Reading a minibinder's interface with a DUF7574 domain-containing protein

The surface this binder covers, on a DUF7574 domain-containing protein from Omegavirus, is mostly helical, with an adjoining loop and a mix of hydrophobic and charged side chains. The binder is a helical miniprotein of 69 residues.

Target sequence: MTYGNYNNLNLTEVVEVSTYRECYDWRVLGVWWHEETNSYRVSTDAGCSCNSPWEYRKSLEDYGPPLTYVEARTKIQKEHFDPDCFSEKLDAIEKLVQFERNRQV

Starting binder: PSEPERKAAEDMIISALDILEREDPGAKRRARQMNSDEAGYDRIVGAVLRVFSQNDVQKAANAILALVR

In silico complex, binder last:
């Protein structure tokens, strides 16, 4: 059983990565696929040890506007990641590429 | 390098990934592995910045390929 709010919205997780490298504060970027609108959603969230990623997101719109593959890749590329998290940015791009490739087969 | 220069180099690296995969399928993996620590990251960014004034994704890809060969 998954308690994430996005499961109730029919969002498929493509990737989730940290964009910030600190002990008690977190920042994440997530990428989802929404089959019903044939679109990607890219969103960021931030918090501390007192809460969890995405817990305040209630609706599809809270995960971002519908994006094409190209728009989603561009949004990941333009998003601020700490320099120590460039590996995470590359991983997010790779996961998006693989997901899109698998969708087209 | 300045933060704008570093970010521009990062953007160029991302744009070069498809070329790396096409030219040498193992090179993308090796570049990601090199990027996993600060010294490797600095080497890749430095190599891209040395060709950056040319604003040429192929030349950035070639610089990365030379590092991870």
């Amino acid at each position: 059983m998954t308690y994430g709010n996005y499961n109730n919205l029919n969002l498929t997780e493509v990737v989730e990565v940290s964009t910030y490298r600190e002990c008690y504060d977190w920042r994440v970027l997530g990428v989802w696929w929404h089959e019903e609108t044939n679109s990607y959603r890219v969103s960021t969230d931030a918090g501390c040890s007192c809460n969890s990623p995405w817990e305040y997101r209630k609706s599809l719109e809270d995960y971002g506007p519908p994006l094409t593959y190209v728009e989603a890749r561009t949004k990941i590329q333009k998003e601020h990641f700490d320099p120590d998290c460039f590996s995470e940015k590359l991983d997010a791009i790779e996961k998006l590429v693989q997901f899109e490739r698998n969708r087209q087969v | 390098p300045s933060e704008p220069e570093r970010k521009a180099a990062e953007d160029m690296i991302i744009s070069a990934l498809d070329i790396l995969e096409r030219e040498d399928p193992g090179a993308k993996r090796r570049a990601r592995q090199m990027n996993s620590d600060e010294a490797g990251y600095d080497r890749i960014v430095g190599a891209v910045l040395r060709v950056f004034s040319q604003n040429d994704v192929q030349k950035a890809a070639n610089a990365i390929l030379a590092l991870v060969r």

The structures, and whether each mutation helps or hurts binding, are computed predictions with no measurement behind them. Each candidate mutates the running best binder and is compared with it.

What does S15E, in the binder's first helix, do?

Prediction: It is expected to impair binding. The serine only grazes target Q77, and the glutamate variant cannot be placed reliably. A longer, charged side chain may be unwelcome here, but so faint a contact explains little. The starting design remains the running best.

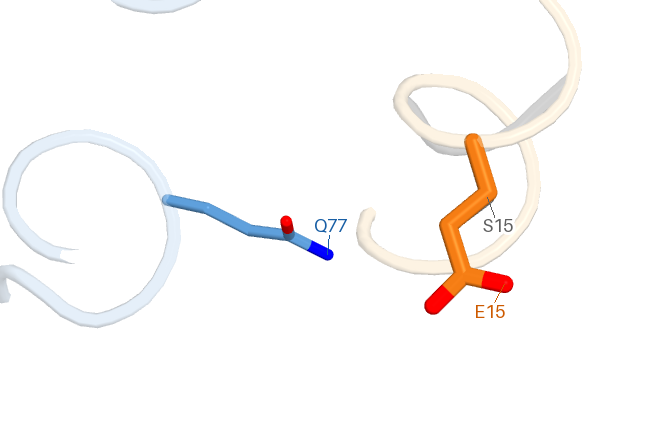
S15E beside target Q77, with the old side chain in gray, the new one in orange and the target in blue. Here and below, any dashes link polar atoms that lie close in one sampled model; the description keeps to bonds found in a majority of the models.

How do E10R in helix 1 and R32M in helix 2 fare together?

Prediction: This candidate is far less likely to bind, by the model. Binder E10 lies against target F86, while binder R32 forms a salt bridge with target D91. The mutations reverse one charge and remove the other, and no dependable bound structure emerges. Either could be responsible.

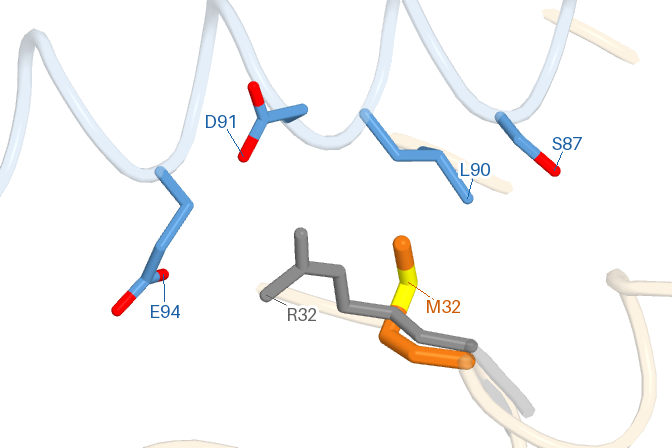
R32M, overlaid on the earlier design's pose, with target S87, L90, D91 and E94.

What follows from R6V, early in helix 1?

Prediction: The variant is a poorer predicted binder. The arginine rests against P83 in the target's loop. A short, branched valine may not reach that proline, though its position is uncertain.

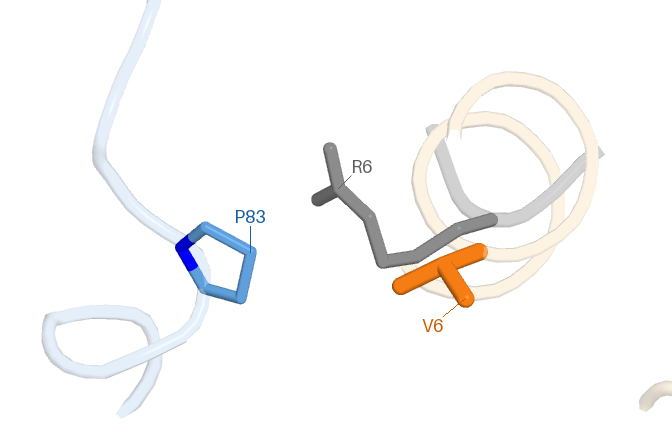
R6V next to target P83.

What about Q54E in helix 3?

Prediction: Modelled binding is essentially unchanged. Neither glutamine nor glutamate keeps a lasting contact with the target, which probably explains why the added charge matters so little. The mutation is not kept.

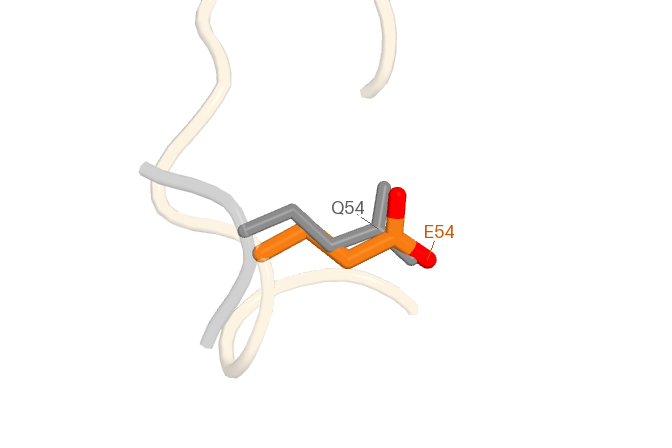
Q54E, with no target residue near enough to draw.

How does R32A, in helix 2, affect the design?

Prediction: It is predicted to diminish binding sharply. Alanine can supply neither the arginine's packing against target D91 nor its salt bridge to that residue. The new complex is uncertain, but this lone mutation suggests that a long, positive side chain matters here.

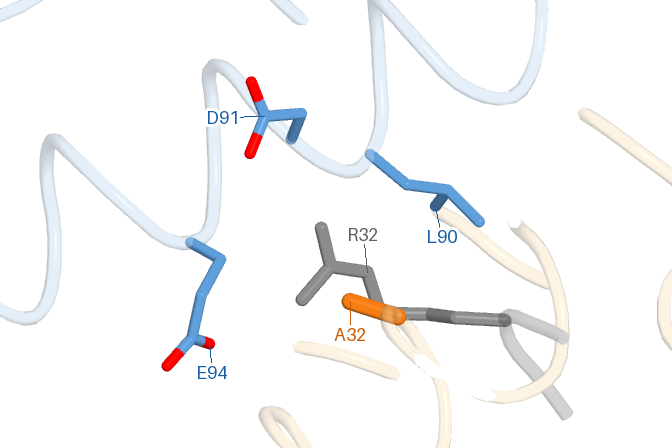
R32A with target L90, D91 and E94.

What happens with Y41I in helix 3?

Prediction: The result is a much poorer predicted binder. The tyrosine sits against target F86, and the isoleucine variant has no clear placement. Isoleucine is hydrophobic too, so the broad aromatic ring may be what suits this spot.

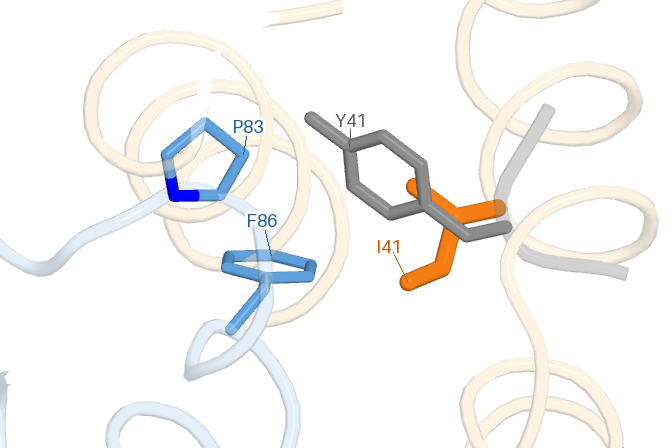
Y41I, superimposed on the earlier pose, with target P83 and F86.

How does the helix 1 pair E10Y and D11S perform?

Prediction: Together they are predicted to impair binding severely. Binder E10 meets target F86, and binder D11 both packs against target Q77 and shares a backbone hydrogen bond with it. Two negative charges disappear at once, and the unsettled model cannot show which mutation matters more.

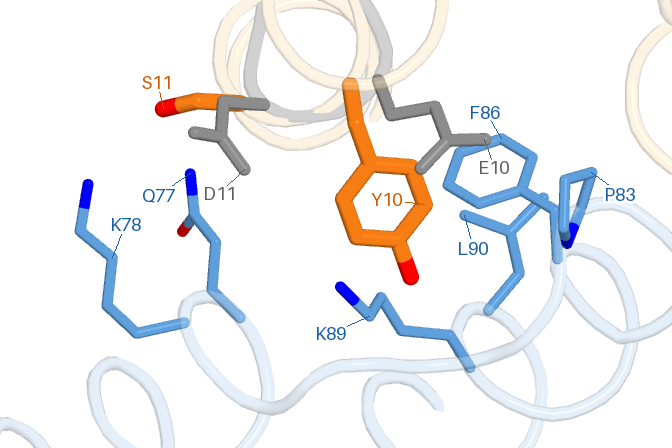
E10Y and D11S, laid over the earlier pose, with target Q77, K78, P83, F86, K89 and L90.

What comes of L17A in helix 1?

Prediction: By the model, binding becomes far less likely. The leucine only brushes target L90 and I93, which hardly accounts for so large an effect. It may complete a hydrophobic patch or support the binder's own fold, but there is no trustworthy alanine complex to check.

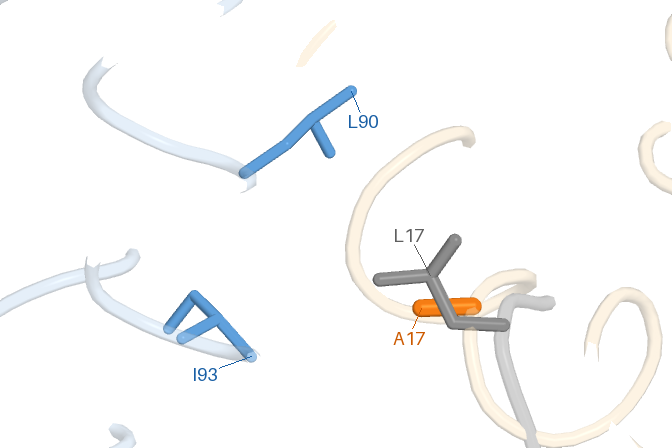
L17A facing target L90 and I93.

What is the effect of D11Y in helix 1?

Prediction: It is expected to diminish binding greatly. A bulky ring replaces the small aspartate next to target Q77, and the model cannot settle the binder on the target. One reading is that this position is sensitive to side-chain size.

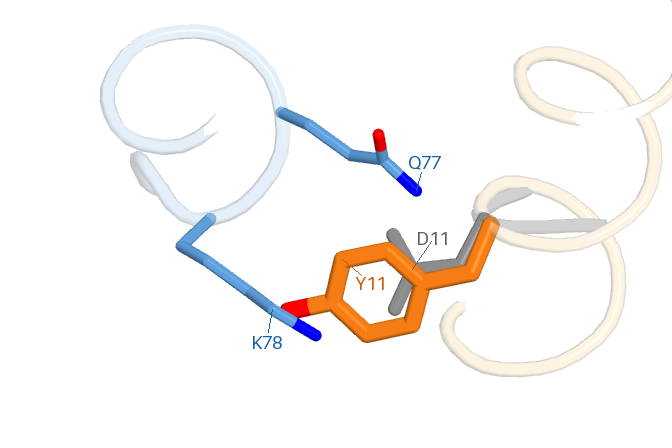
D11Y, overlaid on the earlier pose, with target Q77 and K78.

And E10L, in the same helix?

Prediction: This is a far poorer predicted binder. Leucine might seem a natural partner for target F86, yet the variant finds no convincing pose. Glutamate's charge or shape may contribute something that its packing against F86 does not reveal.

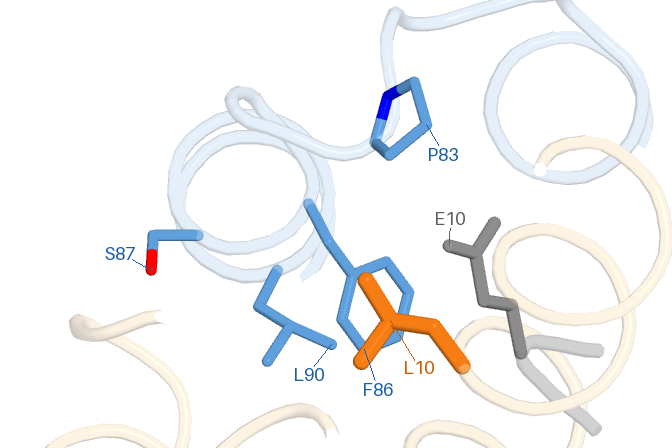
E10L, superimposed on the earlier pose, with target P83, F86, S87 and L90.

What do E10A and D11P do to helix 1's fit?

Prediction: The pair is predicted to impair binding heavily. Alanine shortens the side chain that meets target F86, while proline, replacing the aspartate beside target Q77, may distort the helix. The bound arrangement is unclear, and the two effects cannot be separated. The starting design is still the running best.

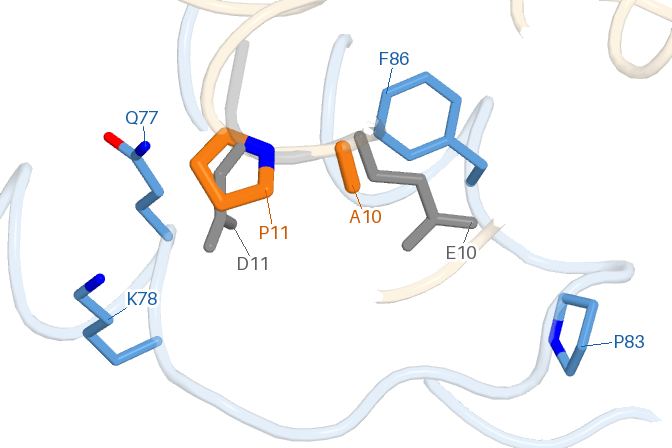
E10A and D11P, laid over the earlier pose, with target Q77, K78, P83 and F86.

How does S36R, in helix 2, fare?

Prediction: It is predicted to improve binding. The serine just skims target S87, whereas the arginine forms a salt bridge with target D91, plausibly because it has both the reach and the opposite charge. Binder N35 trades its hydrogen bond to target S87 for packing against target L90, and binder I14 loses a backbone hydrogen bond with target R73. S36R joins the running best.

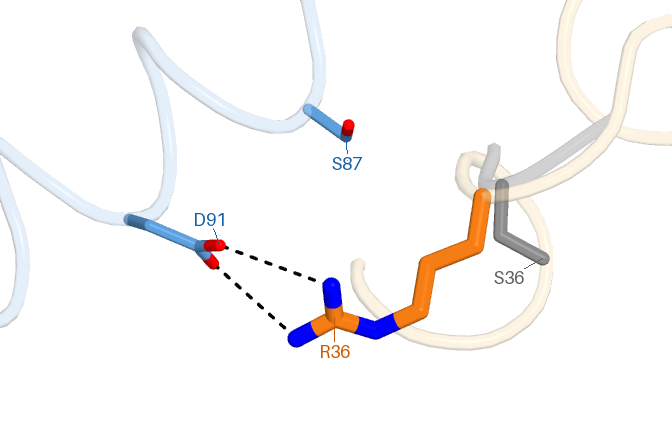
S36R with target S87 and D91.

What follows from D11E in helix 1?

Prediction: The candidate is much less likely to bind, by the model, and is dropped. In the running best, the aspartate makes only glancing contact with target Q77, and the glutamate variant has no reliable placement. Since the charge is unchanged, extra length may be the trouble, though the contacts do not show why.

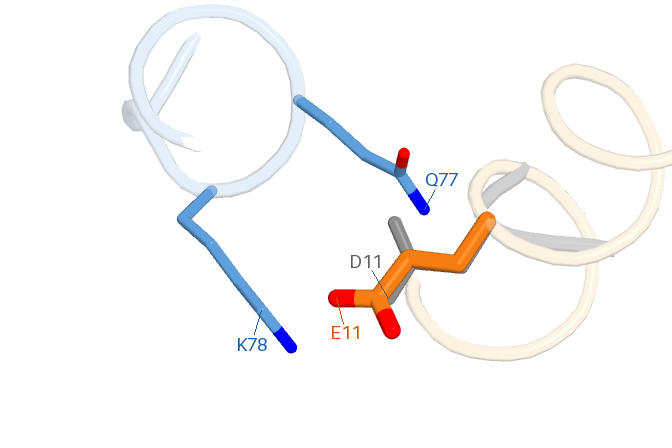
D11E near target Q77 and K78.

What happens with K28Y in helix 2?

Prediction: It is predicted to boost binding greatly. The lysine's salt bridge with target E94 gives way to a tyrosine that packs against E94 and hydrogen bonds to it. Binder R32 switches from packing against E94 to a salt bridge with it, so that acid still has a positive partner.

Further off, binder L17 settles against target L90 and binder E21 pairs with target R101, while packing is lost between binder I14 and target K89 and between binder N35 and target L90. The benefit may come from both the ring's broad surface and this rearrangement. K28Y is carried forward with S36R.

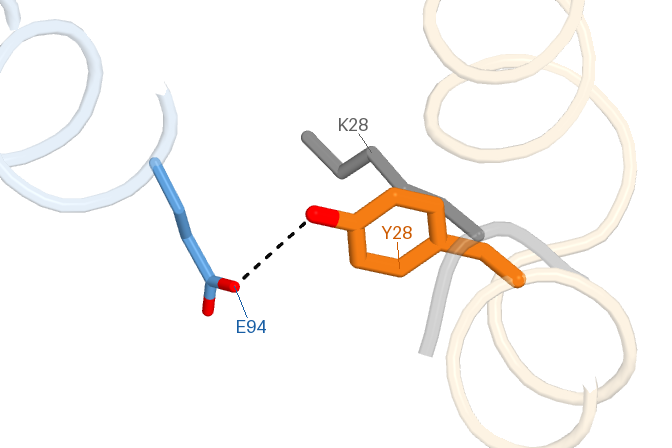
K28Y beside target E94.

What about E38R and F52L together, both in helix 3?

Prediction: They give a better predicted binder. The glutamate has no lasting target contact, but the arginine forms a salt bridge with D84 in the target's loop. Binder position 52 makes no stable contact with either side chain. Binder Y41 gains packing against target P83, and binder Y28 loses its hydrogen bond to target E94. The new charge pair is a plausible cause, but neither mutation is tested alone. Both are kept.

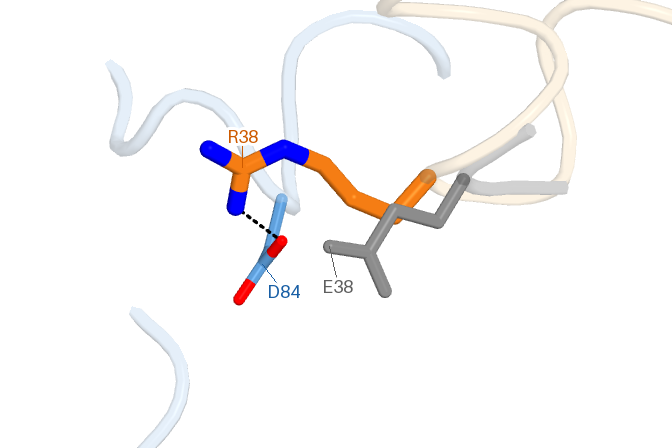
E38R with target D84.

How do E3L and E10K, both in helix 1, perform?

Prediction: They are expected to diminish binding steeply and are not kept. Binder E3 lightly touches target H80, and binder E10 lies against target F86. The variant's pose is uncertain. Losing E10 fits the earlier results, although E3L may contribute.

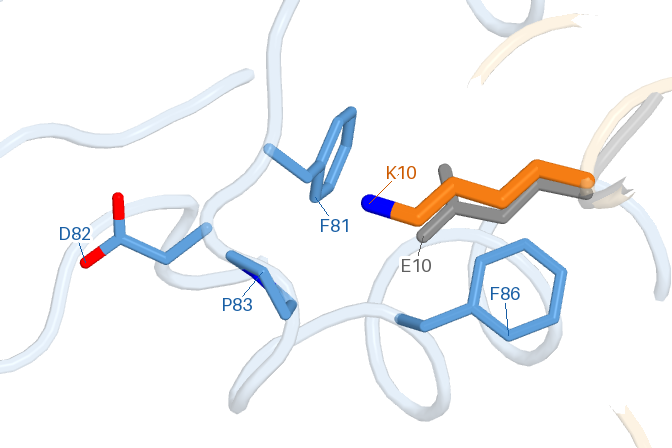
E10K, overlaid on the earlier pose, with target F81, D82, P83 and F86.

The best design overall carries K28Y, S36R, E38R and F52L. Its interface is modelled with confidence, and it is a far better predicted binder than the start.

Final binder: PSEPERKAAEDMIISALDILEREDPGAYRRARQMNRDRAGYDRIVGAVLRVLSQNDVQKAANAILALVR

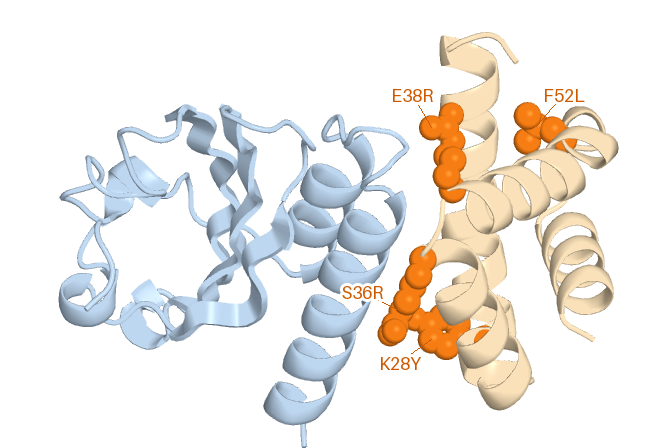
The final complex, with the target in pale blue, the binder in pale orange and side chains that differ from the start as orange spheres.

The predictions favor a binder that surrounds target F86, here with E10, I13, I14, N35 and Y41. Hydrophobic binder residues I14 and L17 extend that cover to target I93 and L90, while binder R6 and Y41 rest on target P83.

Around this center, they favor complementary charges: binder R32 with target D91 and E94, binder R29 with target E94, binder R38 with target D84, and binder D18 and E21 with target R73 and R101, respectively. Tyrosine is preferred to lysine at binder position 28. Arginine is favored at 36, although its salt bridge is not among the final contacts.

In the binder, the predictions argue against shortening R6, L17 or R32, trading the Y41 ring for isoleucine, or putting glutamate at 15. They also favor keeping E10 and D11, since every candidate that alters either is a far poorer predicted binder, even when the charge is preserved.